User: How does a nanobody grip a mostly helical surface that mixes greasy side chains with arginines and other polar groups? The target is a DUF2493 domain-containing protein.

Target: MTGPYRVLVTGSRDWPASNVVWAALNNARDEALITGRSLVVVHGVCPTGADAQARDWCLTANGFVNGVTEEHHPANWRINGRRAGFIRNAHMVYLGADLCLAFIRNGSRGASHTAGLAEQAGIPVRRWTT

Starting nanobody: QVQLQESGGGLVQAGGSLRLSCAASGSTVNKRFITWYRQAPGKQREWVATMIFTGTLIYASSVEGRFTLSRDNAKNTVYLQMNSLKPEDTAVYYCNLETKTGEYWGQGTQVTVSS

Predicted starting complex, target first:
């Protein structure tokens, strides 16, 4: 593996447990460090839920000191309408990642579908459900 | 270099059908993101349909049930079958192919639907 260690975060917009997201990202950072790679957190820039919690994690002093960066993929709601989230999520998976972290509340269709696409693409997926 | 060539546009009466083709060179159409857009005069470009890298098909609400996206890997070509055409479908139709490293556009093909 060359280049940054890429971690795709997907999750429900109402995911409640930020401590779970942060623990998962701490573990991913440790994995990146073991391989000598910087960490890139890839997410969809939702203002709530797992995306927001991941962004908050990246913005901490530890993120800055530990060489953590974000890769943002906002959905184009104007162009794609209500399908924009799905298209954006499929695009993130298509670009590739070393690991997918999925935080799924109440069987969220968006997060569940993204995790499924990641599996089809051969990306290791770690899931949390509530 | 990736190049896309659209064809199959033309003039058709309302209720008619057309099949647009997007022939690719320099990249396979298999396991790619392939999107059709359209643009009518004086309007913003509008998304029509996407085939994602798994082959799943997604359509804009305005065309769902009337348009069908398909792929022929042997000919390295993607098709947009347009049935039950309406004057509102009049536009220049563009094929877009996205690889992991770049995005490519065709030159467009005109579709005109008369009453």
């Amino acid at each position: 593996m060359t280049g940054p260690y890429r971690v795709l975060v997907t999750g429900s917009r109402d995911w409640p447990a930020s401590n779970v997201v942060w623990a998962a990202l701490n573990n991913a950072r440790d994995e990146a460090l073991i391989t000598g790679r910087s960490l890139v957190v890839v997410h969809g820039v939702c203002p709530t839920g797992a995306d927001a919690q991941a962004r908050d994690w990246c913005l901490t002093a530890n993120g800055f000191v530990n060489g953590v960066t974000e890769e943002h993929h906002p959905a184009n709601w104007r162009i794609n309408g209500r399908r924009a989230g799905f298209i954006r999520n499929a695009h993130m998976v298509y670009l590739g990642a070393d690991l997918c972290l999925a935080f799924i509340r109440n069987g969220s269709r968006g997060a569940s579908h993204t995790a499924g696409l990641a599996e089809q693409a051969g990306i290791p997926v770690r899931r949390w459900t509530t | 270099q990736v190049q896309l060539q659209e064809s199959g546009g033309g003039l058709v009466q309302a209720g008619g059908s057309l099949r647009l083709s997007c022939a690719a060179s320099g990249s396979t159409v298999n396991k790619r993101f392939i999107t059709w857009y359209r643009q009518a005069p004086g309007k913003q470009r509008e998304w029509v349909a996407t085939m994602i890298f798994t082959g799943t098909l997604i359509y804009a609400s305005s065309v769902e049930g009337r348009f069908t996206l398909s792929r022929d890997n042997a000919k390295n070509t993607v098709y947009l079958q347009m049935n039950s055409l309406k004057p509102e479908d009049t536009a220049v139709y563009y094929c877009n192919l996205e690889t992991k490293t770049g995005e490519y556009w065709g030159q467009g093909t005109q579709v005109t639907v008369s009453s």

Advisor: It has to cover the nonpolar groups while leaving the polar ones with partners or access to water. The structures and outcomes here are all model predictions, so experiments might show different effects on binding. Numbering runs sequentially along each chain, not by an antibody scheme.

User: The first step is Thr50Asp in the binder's CDR2, where threonine just grazes the target's Ile87. What happens?

Advisor: It ranks far lower than the starting design. Aspartate also only grazes Ile87, while the binder's Phe33 gains Ile87 and its Ile52 loses the target's Leu117. A charge is probably costly beside this hydrophobic patch.

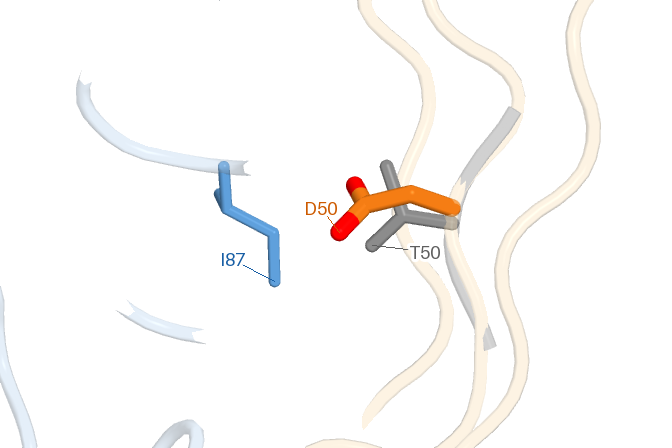
Thr50Asp near Ile87, with the old side chain gray, the new one orange and target residues blue. In every panel, a dashed line is a polar contact in that particular model; a bond that most other predictions lack is treated as absent in the text.

User: And Phe53Ile? That CDR2 ring rests against the target's Val93 and Tyr94.

Advisor: The variant underperforms badly in silico, and no reliable binding arrangement emerges. Isoleucine is hydrophobic too, so the likely loss is the ring's broad, flat surface.

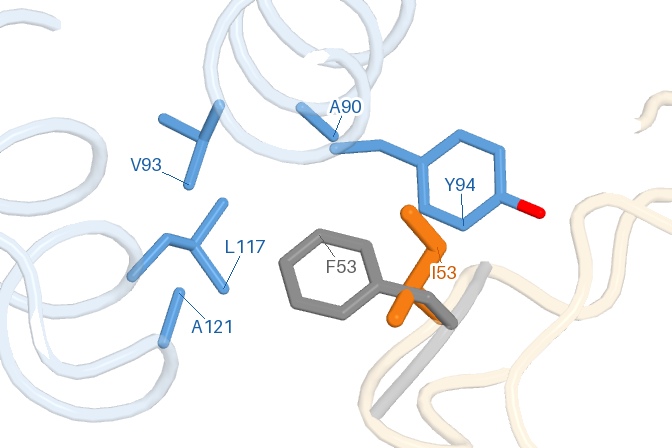
Phe53Ile, laid onto the earlier design's pose, with the target's Val93, Tyr94 and Leu117.

User: Its neighbor Ile52 contacts the target's Ala90 and Leu117. How does Ile52Val fare?

Advisor: It ranks much lower. Valine keeps Ala90 and touches the target's Phe86, but misses Leu117. One carbon shorter, it may leave the space underfilled.

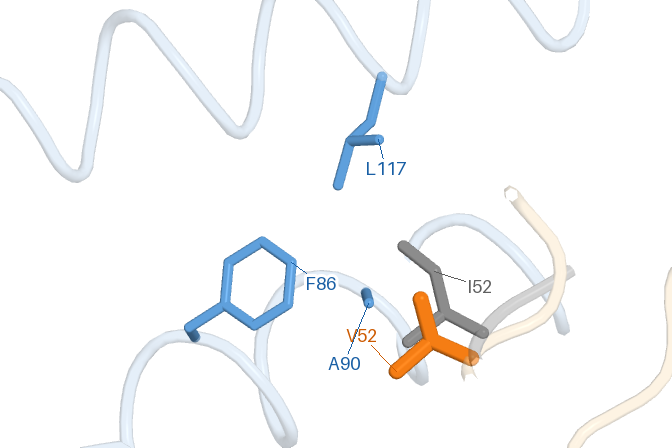
Ile52Val with the target's Phe86, Ala90 and Leu117.

User: In CDR3, Lys100 lies against the target's Tyr94. What about Lys100Arg?

Advisor: The ranking is about the same. Arginine keeps that contact and adds a hydrogen bond to the Tyr94 backbone, which may gain little over bonding to water. Lysine stays.

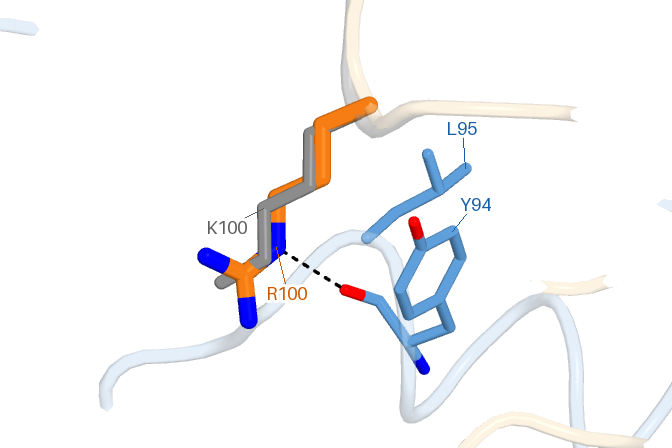
Lys100Arg beside the target's Tyr94 and Leu95.

User: Thr99, also in CDR3, only brushes the target's Tyr94. What does Thr99Tyr do?

Advisor: It underperforms in silico. The new ring makes hardly any contact either, and the binder's Lys100 loses Tyr94. Its Ile58 gains the target's Ile87 and its Glu64 pairs with the target's Arg82, yet the bulk may unsettle CDR3.

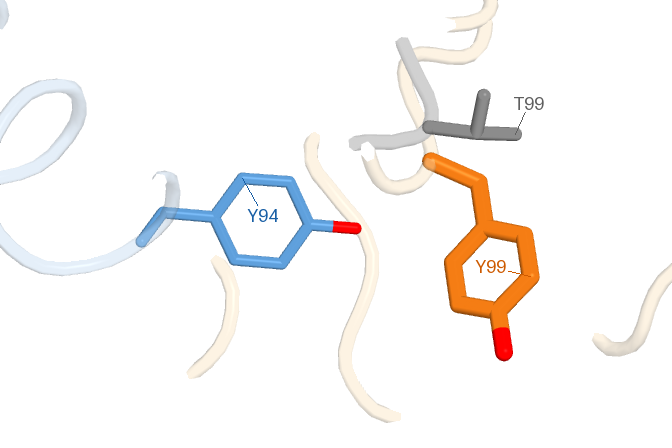
Thr99Tyr near the target's Tyr94.

User: Ile58 in CDR2 sits against the target's Arg83 and Phe86. How does Ile58Val compare?

Advisor: This mutation outperforms the start in silico and is carried forward as the best design so far. Valine keeps both partners and also touches the target's Ile87. A smaller branched side chain plausibly lets the surfaces settle together more comfortably.

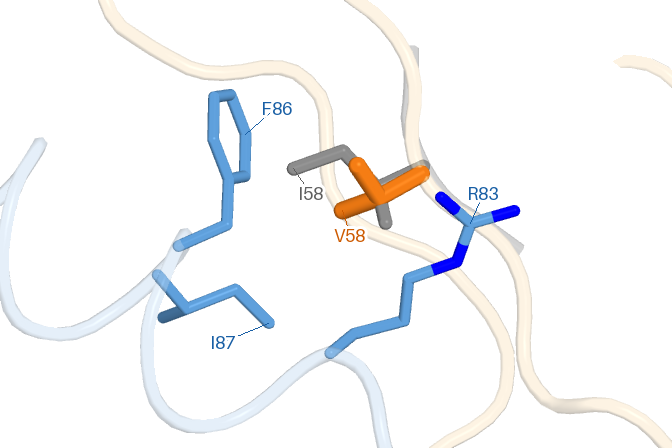
Ile58Val with the target's Arg83, Phe86 and Ile87.

User: In that design, Ile52 meets the target's Phe86, Ala90 and Leu117. What about Ile52Leu?

Advisor: It ranks far below the best design so far. Leucine holds Phe86 and Ala90 but loses Leu117. It matches isoleucine in size and branches at a different carbon, so shape seems to matter as well as volume.

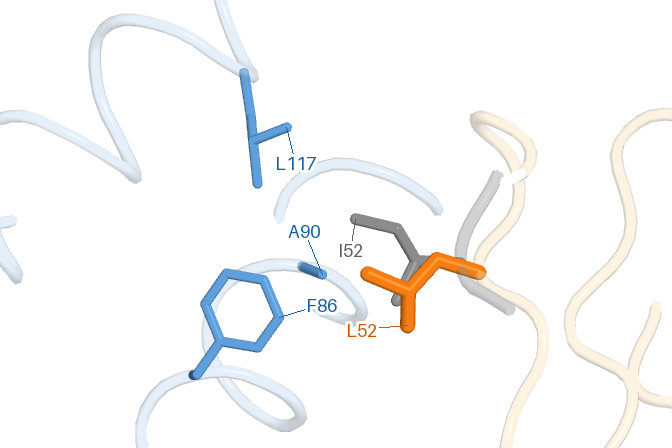
Ile52Leu with the target's Phe86, Ala90 and Leu117.

User: Tyr59 in CDR2 makes only glancing contact with the target's Arg83. And Tyr59Asp?

Advisor: It ranks about level and is not kept. Asp59 forms a salt bridge and a backbone hydrogen bond with Arg83, and the binder's Phe53 reaches the target's Leu117. However, the binder's Glu64 loses its own bridge to Arg83, so one ion pair may simply replace another.

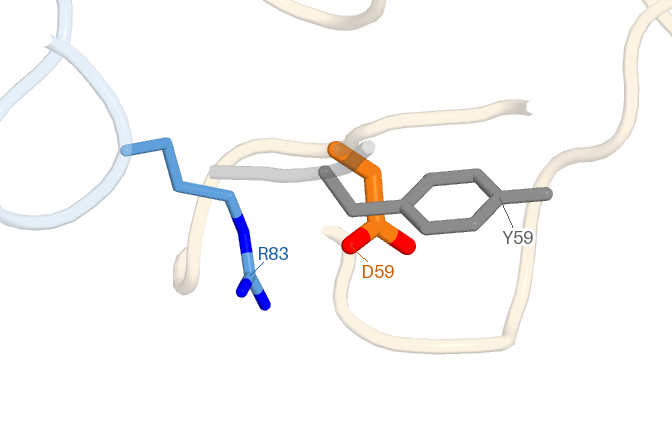
Tyr59Asp beside the target's Arg83.

User: What does Phe53Leu do to the contact with the target's Val93 and Tyr94?

Advisor: The design ranks far lower, and its placement on the target becomes uncertain. Like isoleucine, leucine seems a poor substitute for an aromatic face.

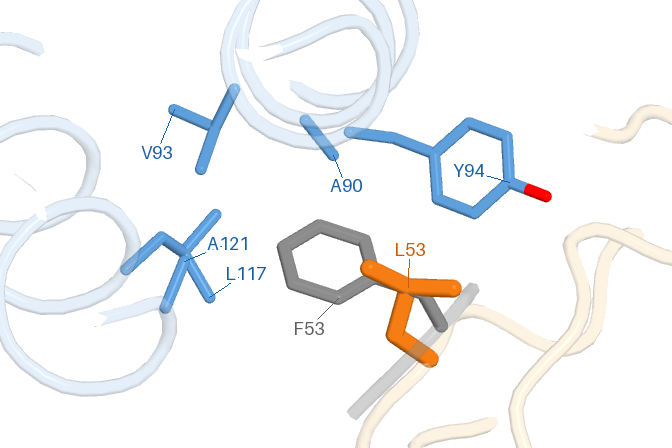
Phe53Leu with the target's Val93, Tyr94 and Leu117.

User: Phe33 in CDR1 covers the target's Ala90, His91 and Tyr94. How does Phe33Val do?

Advisor: In silico it underperforms by a wide margin. The prediction gives no dependable complex to inspect, but valine is presumably too small to span those residues.

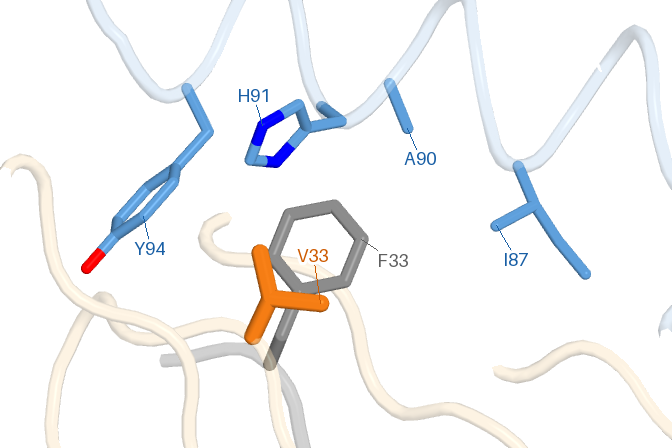
Phe33Val with the target's Ala90, His91 and Tyr94.

User: And Phe33Trp, against those same residues?

Advisor: It ranks higher and joins Val58 in the best design so far. Tryptophan keeps the old partners, adds the target's Ile87 and makes a hydrogen bond to Tyr94 involving the backbone. Meanwhile, the target's Leu117 passes from the binder's Ile52 to its Phe53, and Lys100 eases away from Tyr94. The larger ring likely covers this helix more completely.

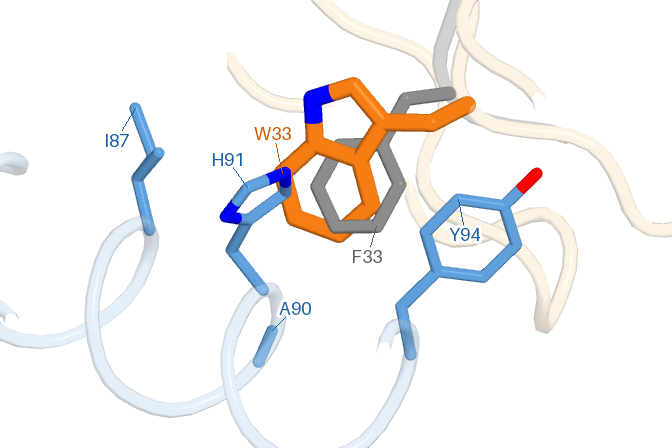
Phe33Trp with the target's Ile87, Ala90, His91 and Tyr94.

User: Lys100 now only skims the target's Tyr94 and Leu95. What does Lys100Arg do in this setting?

Advisor: Again the ranking hardly moves, and lysine remains. Arginine hydrogen-bonds to the Tyr94 backbone and leans on Leu95. An added contact on paper need not improve predicted binding.

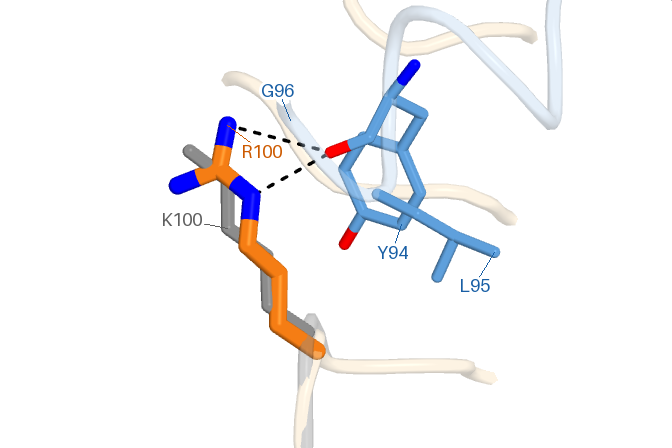
Lys100Arg with the target's Tyr94, Leu95 and Gly96.

User: Arg32 in CDR1 scarcely reaches the target's Tyr94. What about Arg32Lys?

Advisor: The two rank about equally, so arginine stays. Lysine keeps the charge and the faint contact, probably leaving the interface much as it was.

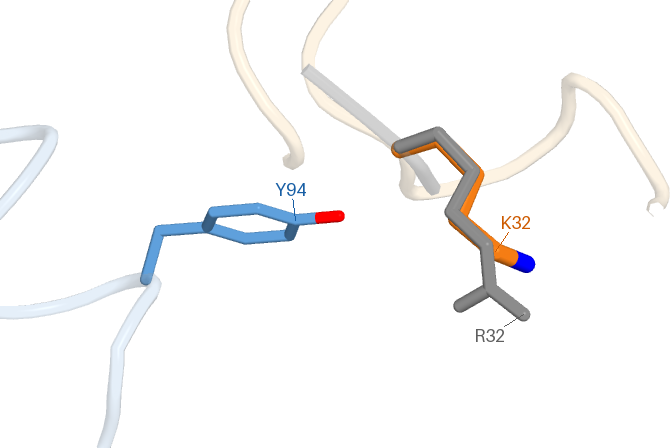
Arg32Lys near the target's Tyr94.

User: Phe53 now touches the target's Val93, Tyr94 and Leu117. How does Phe53Met fare?

Advisor: It ranks lower. Methionine retains Val93 and Tyr94 but gives up Leu117. Its flexible chain may mimic part of the ring without filling the same space.

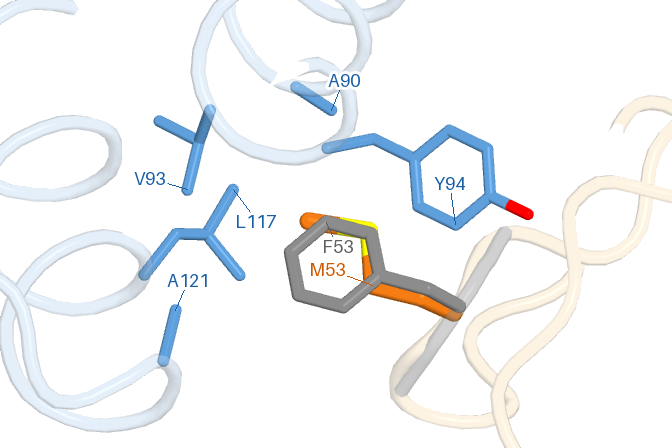
Phe53Met with the target's Val93, Tyr94 and Leu117.

User: Val58 nestles among the target's Arg83, Phe86 and Ile87. What follows from Val58Phe?

Advisor: The variant underperforms in silico. The ring keeps Arg83 and Ile87 but loses Phe86. Other binder residues lose target partners too: Trp47 parts from Arg83, Phe53 from Leu117 and Glu64 from Arg82. Extra bulk here probably pushes the surfaces apart.

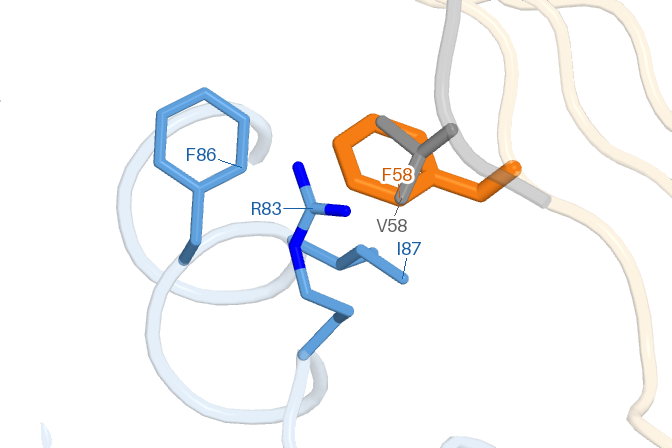
Val58Phe with the target's Arg83, Phe86 and Ile87.

User: With Trp33 present and Phe53 against the target's Val93, Tyr94 and Leu117, what does Phe53Leu do?

Advisor: It again ranks far lower, with no trustworthy docking geometry. The larger ring at position 33 apparently cannot make up for losing this one.

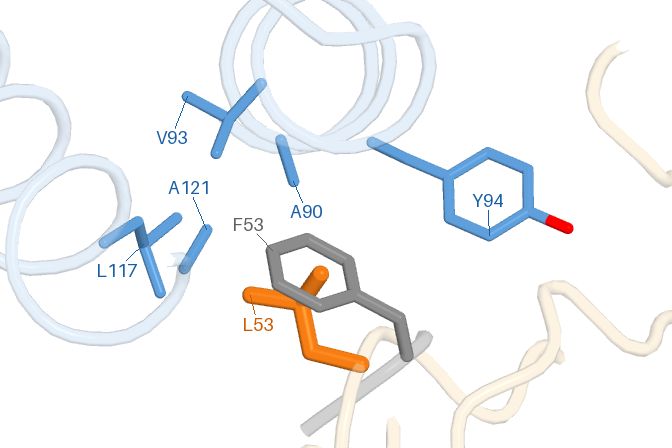
Phe53Leu beside the target's Val93, Tyr94 and Leu117.

User: Ile52 now contacts the target's Phe86 and Ala90. And Ile52Trp?

Advisor: It underperforms severely in silico. Tryptophan keeps both and adds the target's Ile87 and His113, while the binder's Tyr59 gains a backbone hydrogen bond with Arg83. But the binder's Trp47, Phe53 and Val58 lose Arg83, Leu117 and Phe86, respectively. The ring seems to make room at its neighbors' expense.

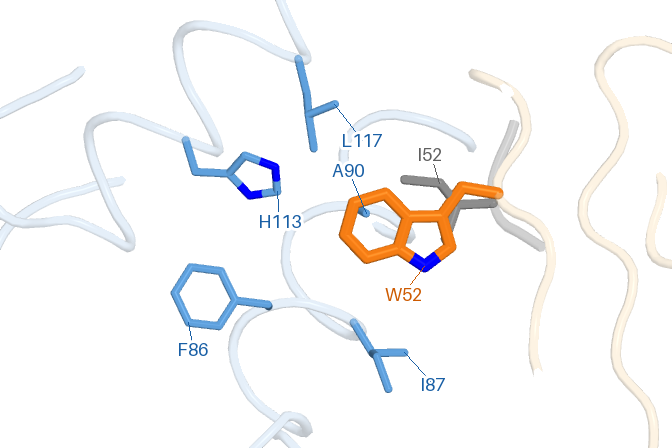
Ile52Trp with the target's Phe86, Ile87, Ala90, His113 and Leu117.

User: Lys31 in CDR1 is at the very limit of contact with the target's Tyr94. What about Lys31Gly?

Advisor: The ranking is essentially unchanged, and the mutation is not kept. Glycine is just as marginal to Tyr94, suggesting that the lysine side chain contributes little.

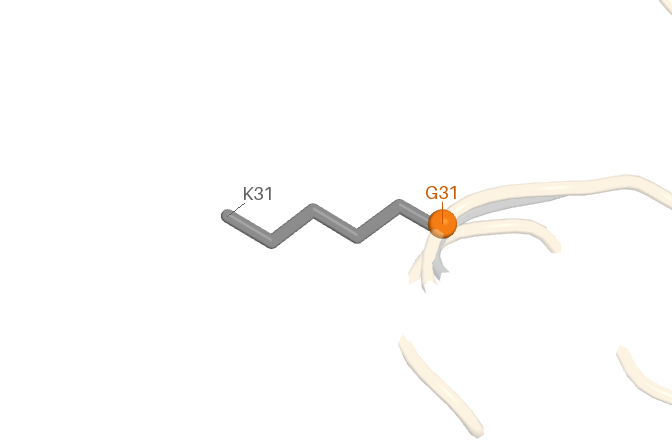
Lys31Gly, with no target residue close enough to be drawn.

User: Which design comes out best overall?

Advisor: The one carrying Phe33Trp/Ile58Val, which ranks higher than the start and has a confidently predicted interface.

Final nanobody: QVQLQESGGGLVQAGGSLRLSCAASGSTVNKRWITWYRQAPGKQREWVATMIFTGTLVYASSVEGRFTLSRDNAKNTVYLQMNSLKPEDTAVYYCNLETKTGEYWGQGTQVTVSS

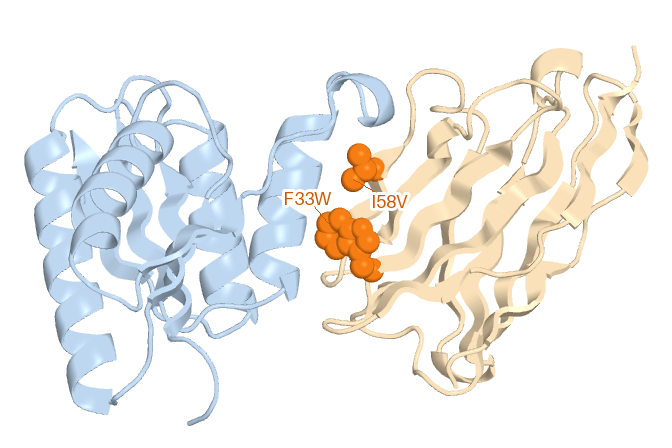
The final complex, with the target pale blue, the binder pale orange and the changed side chains as orange spheres.

User: So what does this target want from a binder?

Advisor: The predictions favor closely fitted hydrophobic side chains along the target's helical face from Arg83 to Tyr94. Binder position 33 does best with tryptophan, spanning Ile87, Ala90, His91 and Tyr94. Position 53 favors phenylalanine against Val93, Tyr94 and Leu117. Position 52 prefers isoleucine over Phe86 and Ala90, and position 58 compact valine among Arg83, Phe86 and Ile87.

Other modelled contacts support these, though no step mutates the residues making them. In the binder's framework, Trp47 lies against the target's Asn80, Arg83 and Ile87, Glu64 forms salt bridges with Arg82 and Arg83, and Gln44 hydrogen-bonds to Arg78. In CDR3, Glu98 hydrogen-bonds with the target's His91 and Tyr94.

The mutations tried at binder positions 31, 32, 59 and 100 make little difference, even when they add polar contacts. The predictions argue against aspartate at 50, tyrosine at 99, a large ring at 58, a smaller, reshaped or bulkier side chain at 52, and aliphatic replacements for the rings at 33 and 53.